Tuning a nanobody against a tRNA ligase phosphodiesterase domain

The starting design is a 120-residue nanobody that meets its target with all three CDR loops and part of its framework. The target is a tRNA ligase phosphodiesterase domain-containing protein from the Parcubacteria group.

Target sequence: MQSAHPKNPLLRIFWYNETMEKEIMYTAKFVRDPELLLRKFPPKHVRIFAHHSTIAFKPKNVDGIEIGRKSLMKIIGRAYDEKGDALLVENPISENEYPHITLSCADNVPPFYSNELLKKASENNTIEHFDAPEEIEVIEGYFDGKNEVIEKK

Starting nanobody: QVQLVESGGGLVQAGGSLRLSCAASGFTSSTLLSGWYRQAPGKQRELVAAIFSGGPTTYADFVEGRFTISRGNAKNTVYLQMNSLSVEDTAVYYCATYLWPSSRQITSYWGQGTQVTVSS

Predicted structure:
């Protein structure tokens, strides 16, 4: 992320706070009905997520998405191991090598482990691929560290 | 404050039955699901059964129709009826409730667990 910032130390403190409040943590396709998703794909682990497929982590802007756009997203496979549990999805605008929804994680496992999980499962040919992929409703937006922004102002 | 208390565990012979209960307090209308997990020695906790706030249920494959999760009517109580128990069902059984948080992570609350021991 490249942005202009002030050289005055006092203005830097203020600029930093304003930047942090406006920083986009990630853009994503957000799951509209996590309960339906979890009924179709019961979680393997105790920490449940089931809420989004990331498009970009800490992007400079939202030019790559249309905030509020609803769509159906195909769930094309699943992988899990002793640490993670993730659905492989069709999200062609995702910057992830393996676009996914994290369903659940074991204790002390962060959800970004799903990237390593799916990479290993792909290399080992252990991803369960679905012949008739389920589709779920998602909505494009971003997370600003505090709120999901899925509606234009 | 959410609080969960399990009861109903114990020692039972293979082929027998047990009924677990989970009494809950401090719940809000934001409950996503309640359920039972189990943990055998040296293993991680694994889902046994879940019941969603709307009533639908789901079960782990290993349950094979032997267990039934249900919710008490006017009570904040969740039950697990366990039939046709085998030694492989021996574990500590935990009640859990998952709530919709104000943050992006679903929050979970757990009971202290109740031991189920199935002897041959």
């Amino acid at each position: 992320m490249q942005s202009a910032h002030p050289k005055n130390p006092l203005l830097r403190i203020f600029w930093y706070n304003e930047t942090m409040e406006k920083e986009i943590m990630y853009t994503a396709k957000f799951v509209r009905d996590p309960e339906l998703l979890l009924r179709k794909f019961p979680p393997k682990h105790v920490r449940i997520f089931a809420h989004h497929s990331t498009i970009a982590f800490k992007p400079k802007n939202v030019d790559g998405i249309e905030i509020g756009r609803k769509s159906l997203m195909k769930i094309i496979g699943r992988a899990y191991d002793e640490k993670g549990d993730a659905l492989l999805v069709e999200n062609p605008i995702s910057e992830n090598e393996y676009p996914h929804i994290t369903l659940s994680c074991a204790d002390n496992v962060p959800p970004f482990y799903s990237n390593e999980l799916l990479k290993k499962a792909s290399e080992n040919n252990t991803i369960e691929h679905f012949d008739a992929p389920e589709e779920i409703e998602v909505i494009e937006g971003y997370f600003d560290g505090k709120n999901e922004v899925i509606e234009k102002k | 404050q959410v609080q969960l208390v399990e009861s109903g565990g114990g020692l039972v012979q293979a082929g027998g039955s047990l009924r677990l209960s989970c009494a809950a307090s401090g719940f809000t209308s934001s409950t996503l699901l309640s359920g039972w997990y189990r943990q055998a020695p040296g293993k991680q906790r694994e889902l046994v059964a879940a019941i969603f706030s709307g009533g639908p249920t789901t079960y782990a494959d290993f349950v094979e129709g032997r267990f039934t999760i249900s919710r008490g009517n006017a009570k904040n109580t969740v039950y697990l009826q366990m039939n046709s128990l085998s030694v492989e069902d021996t574990a500590v059984y935990y009640c859990a409730t998952y709530l919709w948080p104000s943050s992006r992570q679903i929050t979970s609350y757990w009971g202290q667990g109740t031991q189920v021991t199935v002897s041959s």

Numbering runs sequentially along each chain and follows no antibody scheme. The binder's L32 (CDR1), F52 and P56 (CDR2), and W100 (CDR3) gather around a target helix carrying P34, E35, L38 and R39. Framework residues Y37, R45 and W110 surround target V46, whose backbone forms a hydrogen bond with binder Y98. Salt bridges join binder R45 to target D107 and binder R104 to target E148.

Every structure and outcome here is a computed prediction, with nothing measured in a lab. Each round changes the best design so far, called the incumbent, and is judged against it.

1. Problem: What does F52L/I106Q, in CDR2 and CDR3, do to the starting design? Solution: It ranks far worse and is dropped. F52 lies against target E35, L38 and R39, while I106 grazes target I48 and F49. The variant cannot be placed reliably, so its contacts are unknown. Losing the aromatic ring or putting a polar group beside hydrophobic residues could each be responsible.

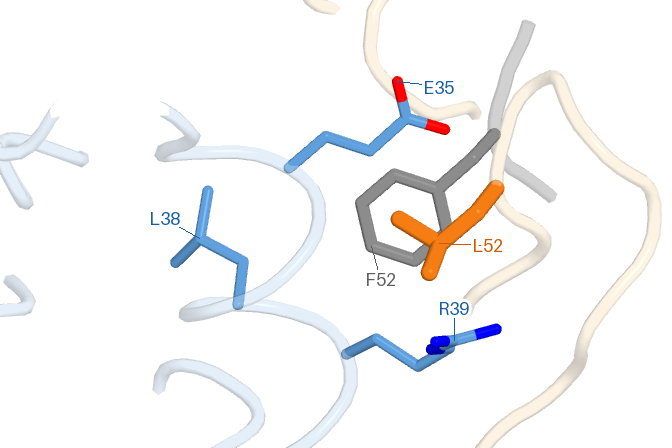
F52L beside target E35, L38 and R39, with the old side chain gray, the new one orange and the target's residues blue. Here and below, any dashes link polar atoms that lie close in one sampled model; only those that persist from model to model count as bonds in the text.

2. Problem: How does the design respond to R104G in CDR3? Solution: Predicted binding is essentially unchanged, and the incumbent stays. Arginine contacts target H51 and F143 and forms the salt bridge with E148, whereas glycine only brushes H51 and E148. A new contact between binder L47 and target P43 may compensate, or the salt bridge may be worth little in this design.

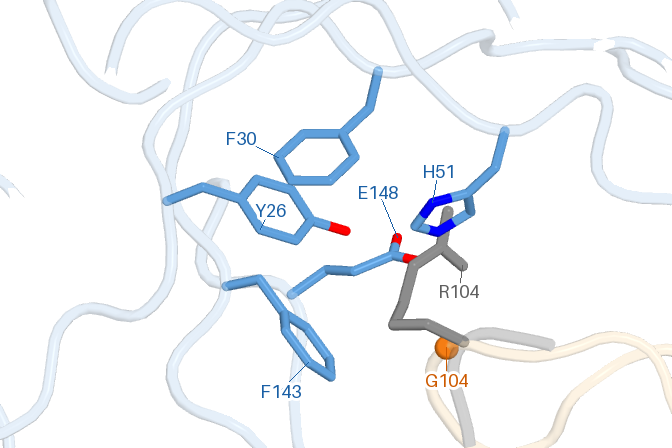
R104G with target H51, F143 and E148.

3. Problem: What comes of S53Y/Y98F, which adds a tyrosine to CDR2 and takes one from CDR3? Solution: Predicted binding is sharply reduced, with no dependable pose. S53 has only a glancing contact with target E35, while Y98 bonds to the backbone of target V46 and leans on I48. Phenylalanine lacks the hydroxyl for that bond, and tyrosine at 53 might crowd the helix, but the two effects cannot be separated.

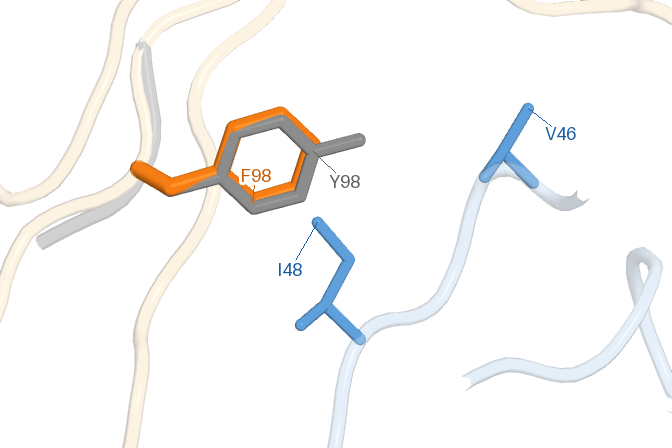
Y98F with target V46 and I48.

4. Problem: Does the single hydroxyl added by F52Y matter? Solution: The variant ranks worse, so phenylalanine stays. Tyrosine keeps the contacts with target E35, L38 and R39 and adds a hydrogen bond to the L38 backbone, while binder S53 gains one to E35. These gains do not explain the result, though burying a polar hydroxyl may cost more than its bond returns.

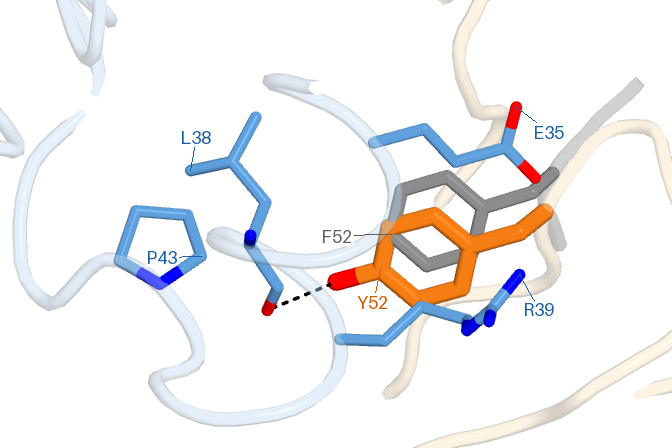
F52Y with target E35, L38, R39 and P43.

5. Problem: What happens when S53G/W100I shrinks a side chain in both CDR2 and CDR3? Solution: The variant is expected to be a stronger binder and becomes the incumbent. Position 53 still only skims target E35, and isoleucine touches target P34 more lightly than tryptophan does. The contacts offer no clear explanation. Less bulk may help the loops settle, but neither change can claim the credit alone.

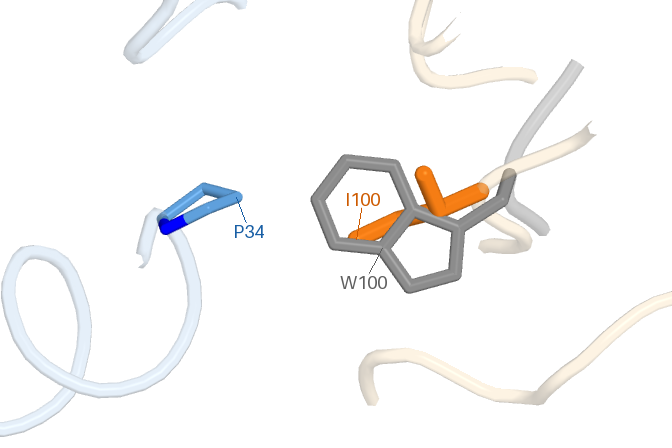
W100I with target P34.

6. Problem: How does F52N/P56Q/I100F fare, with two amides in CDR2 and a ring in CDR3? Solution: It ranks far below the incumbent, and no trustworthy pose emerges. In the incumbent, F52 and P56 both rest against target R39, and I100 just reaches target P34. Replacing nonpolar surfaces with amides plausibly undermines the packing on the helix, although I100F may contribute too.

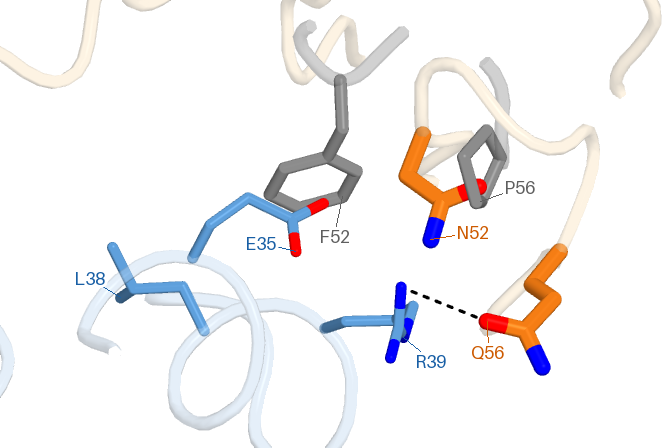
F52N/P56Q with target E35, L38 and R39.

7. Problem: What does a positive charge in CDR2, through F52K, bring? Solution: Predicted binding is greatly reduced, and the binder's placement becomes uncertain. Lysine could in principle pair with target E35, but the patch that F52 covers also includes hydrophobic L38 and positive R39. A flat, neutral ring probably suits that mixed surface better than a flexible, charged chain.

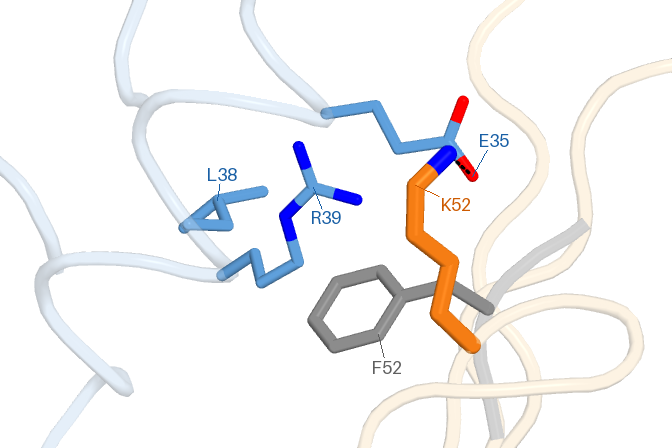
F52K with target E35, L38 and R39.

8. Problem: What follows when G54S gives a CDR2 glycine a side chain? Solution: Predicted binding is improved, and the change is carried forward. Glycine offers only a backbone hydrogen bond to target E35. Serine keeps it and adds bonds to both E35 and R39. Its short hydroxyl-bearing side chain can donate and accept, which likely suits these oppositely charged neighbors.

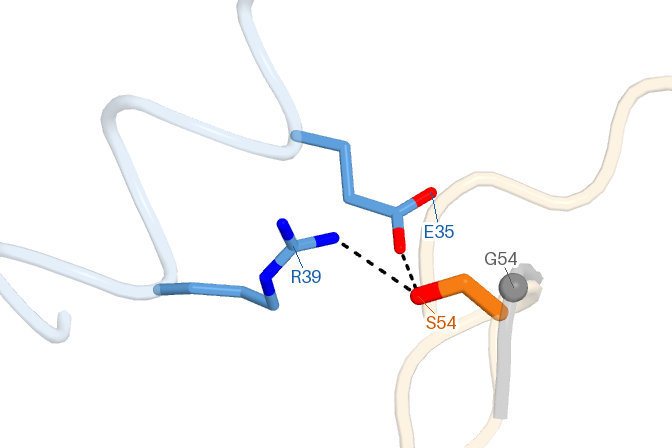
G54S with target E35 and R39.

9. Problem: Does the extra methyl group of S103T, in CDR3, make a difference? Solution: The design ranks about the same, so S103 is retained. Serine has no lasting contact with the target, and threonine only grazes target K146 and E148. The position seems too peripheral for so small a change to register.

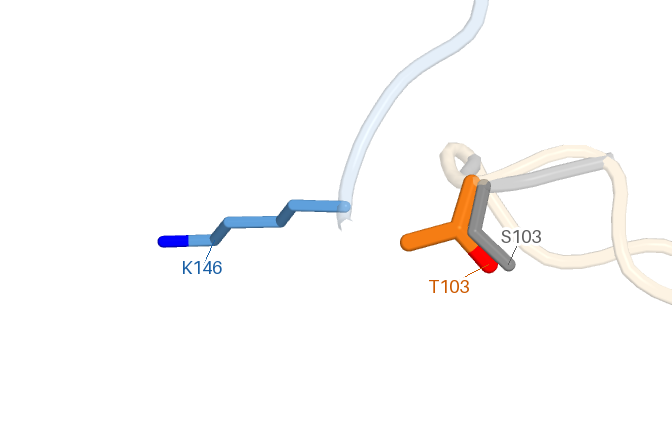
S103T with target K146.

10. Problem: Where does L33I/G53A/S103K, one change in each CDR, leave the design? Solution: It is expected to be a weaker binder and is set aside. I33 brushes target L38 as well as I48, A53 remains at the edge of target E35, and K103 comes near target E148 without a salt bridge. Meanwhile, binder L32 loses its contact with target L38. That hints at a disturbed CDR1, though no single change can be blamed.

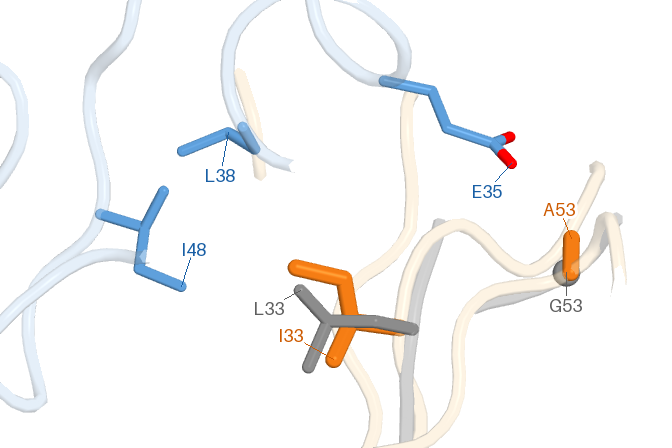
L33I/G53A with target E35, L38 and I48.

11. Problem: How does S54Q, a longer polar side chain in CDR2, compare? Solution: It ranks far worse. Serine's hydrogen bonds to target E35 and R39 vanish, including the backbone bond that even glycine makes, leaving a faint touch on E35. Binder L32 also loses target L38, and a new contact between binder Q44 and target E82 does not make up for it. Glutamine is probably too long for this spot.

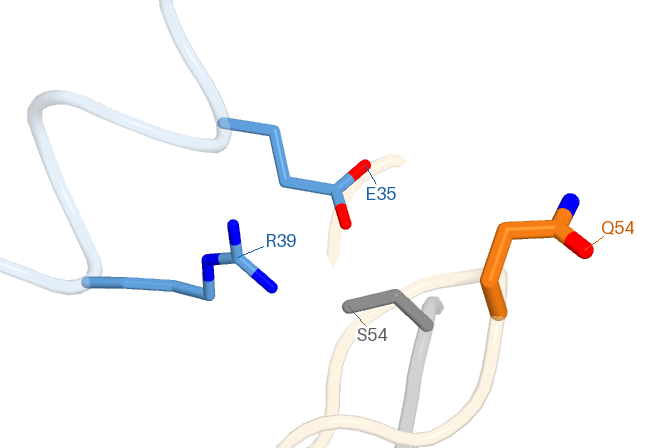
S54Q with target E35 and R39.

12. Problem: What is the effect of L32H/P56W/Y98L across the three loops? Solution: Predicted binding falls steeply, and the complex has no reliable arrangement. All three original residues engage the target: L32 at E35 and L38, P56 at R39, and Y98 at V46 and I48. Added polarity at 32, added bulk at 56 and the missing hydroxyl at 98 are all possible causes.

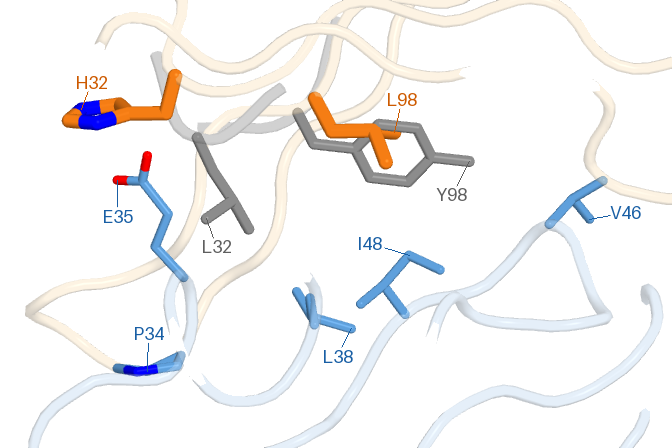
L32H/Y98L with target E35, L38, V46 and I48.

13. Problem: What is the effect of L32V/S102P/Q105L in CDR1 and CDR3? Solution: It ranks better and takes over as the incumbent. Where glutamine only skims target H51 and F143, L105 settles against both rings, a natural setting for leucine. V32 keeps target E35 but gives up L38, and position 102 has no steady contact before or after. The new packing is a plausible source of the gain, but proline may also stiffen CDR3, and no change is tested alone.

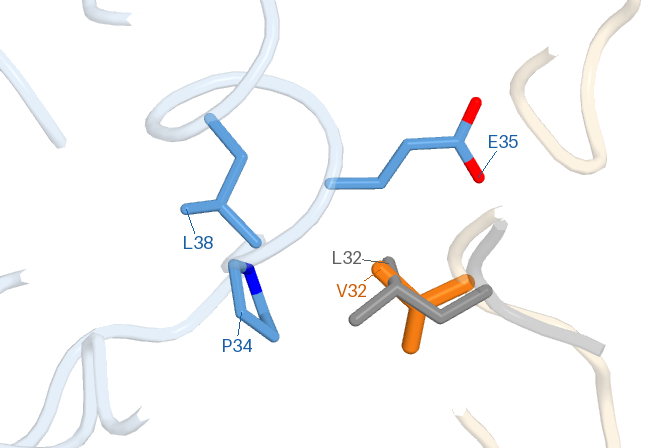
L32V with target P34, E35 and L38.

14. Problem: How does CDR3 take Y98L/S103A/I106M? Solution: The variant is expected to be a much weaker binder. L98 still meets target I48 but loses both the hydrogen bond and the packing at V46. A103 stays peripheral, and M106 turns isoleucine's light contacts into firmer ones with target P34 and A50. Binder R104 also loses its packing and salt bridge with target E148. Releasing V46 is a likely cost, although the other changes may share the blame.

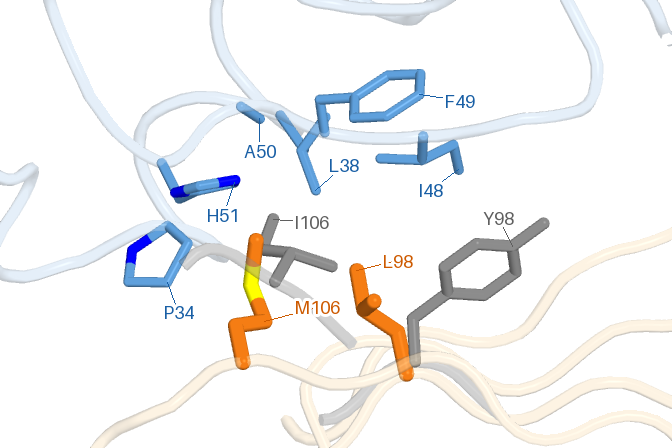
Y98L/I106M with target P34, I48 and A50, the old binder laid onto the new pose.

15. Problem: What do the aromatic changes F52W/R104Y produce? Solution: The design ranks far worse. Tryptophan covers the same target residues as phenylalanine, so those contacts reveal little. In this incumbent, R104 bonds to the backbone of target V31 and R32 and pairs with E148, despite the like charge of R32 nearby. Tyrosine keeps only a slight touch on E148. Since R104G is tolerated in round 2, either arginine now matters more or the larger ring at 52 fits poorly, and both could be true.

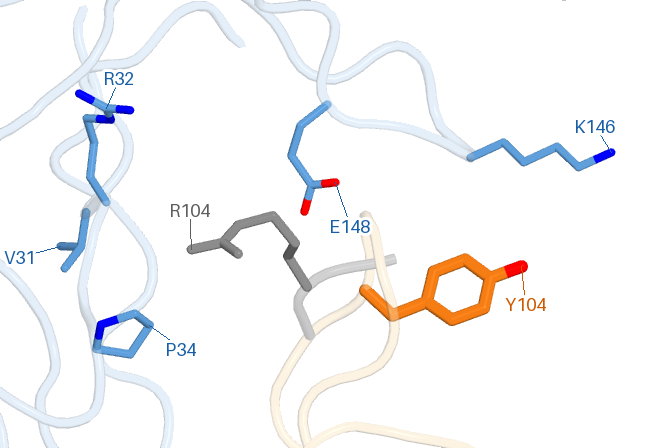
R104Y with target V31, R32 and E148.

16. Problem: What happens when V32Y/I100Y puts tyrosines in CDR1 and CDR3? Solution: Predicted binding is heavily reduced, and the incumbent stands. Y32 keeps valine's contact with target E35, bonds to its backbone and reaches L38, but Y100 abandons target P34, which I100 now rests against. The pose shifts: binder S54 loses its backbone bond to E35 and its bond to R39, and binder Y98 loses its packing against target V46. The bulky rings appear to gain local contacts at the expense of the wider fit.

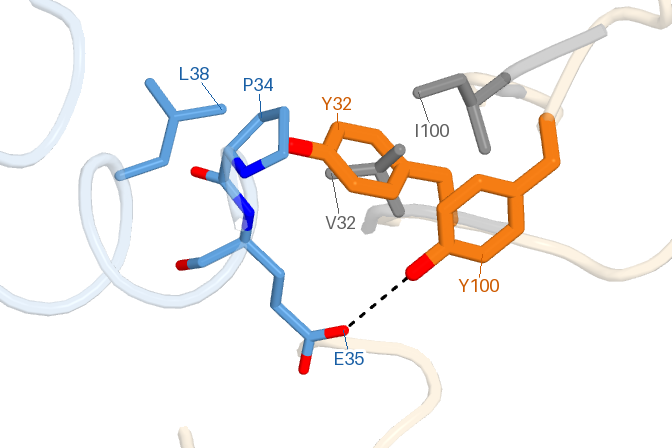
V32Y/I100Y with target P34, E35 and L38.

The best design is the incumbent from round 13. It carries L32V/S53G/G54S/W100I/S102P/Q105L, ranks far better than the start and has a confidently predicted interface.

Final nanobody: QVQLVESGGGLVQAGGSLRLSCAASGFTSSTVLSGWYRQAPGKQRELVAAIFGSGPTTYADFVEGRFTISRGNAKNTVYLQMNSLSVEDTAVYYCATYLIPPSRLITSYWGQGTQVTVSS

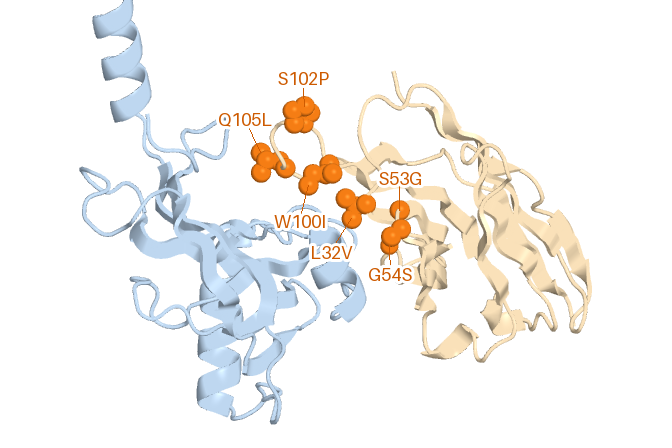
The whole final complex, with the target pale blue, the binder pale orange and side chains that differ from the start as orange spheres.

At the target helix, the predictions favor phenylalanine at binder position 52, lying across E35, L38 and R39, and serine at 54, hydrogen bonding to E35 and R39. These preferences have the firmest support because single changes test them. Around them, the best design uses the nonaromatic V32, G53, P56 and I100, though that evidence comes from combined changes.

At target V46, the favored arrangement is binder Y98 bonding to the backbone, supported by the untested framework residues Y37, R45 and W110, with R45 also pairing with target D107. Every variant that replaces Y98 ranks far worse, always alongside other changes. Further along CDR3, hydrophobic L105 covers target H51 and F143, and R104 pairs with target E148, although its importance is uncertain.

The predictions argue against charged or polar groups at binder position 52, a long side chain at 54, and bulky rings at 32 and 100 together. They favor modest additions that preserve the existing fit, since an extra contact alone is no assurance of stronger predicted binding.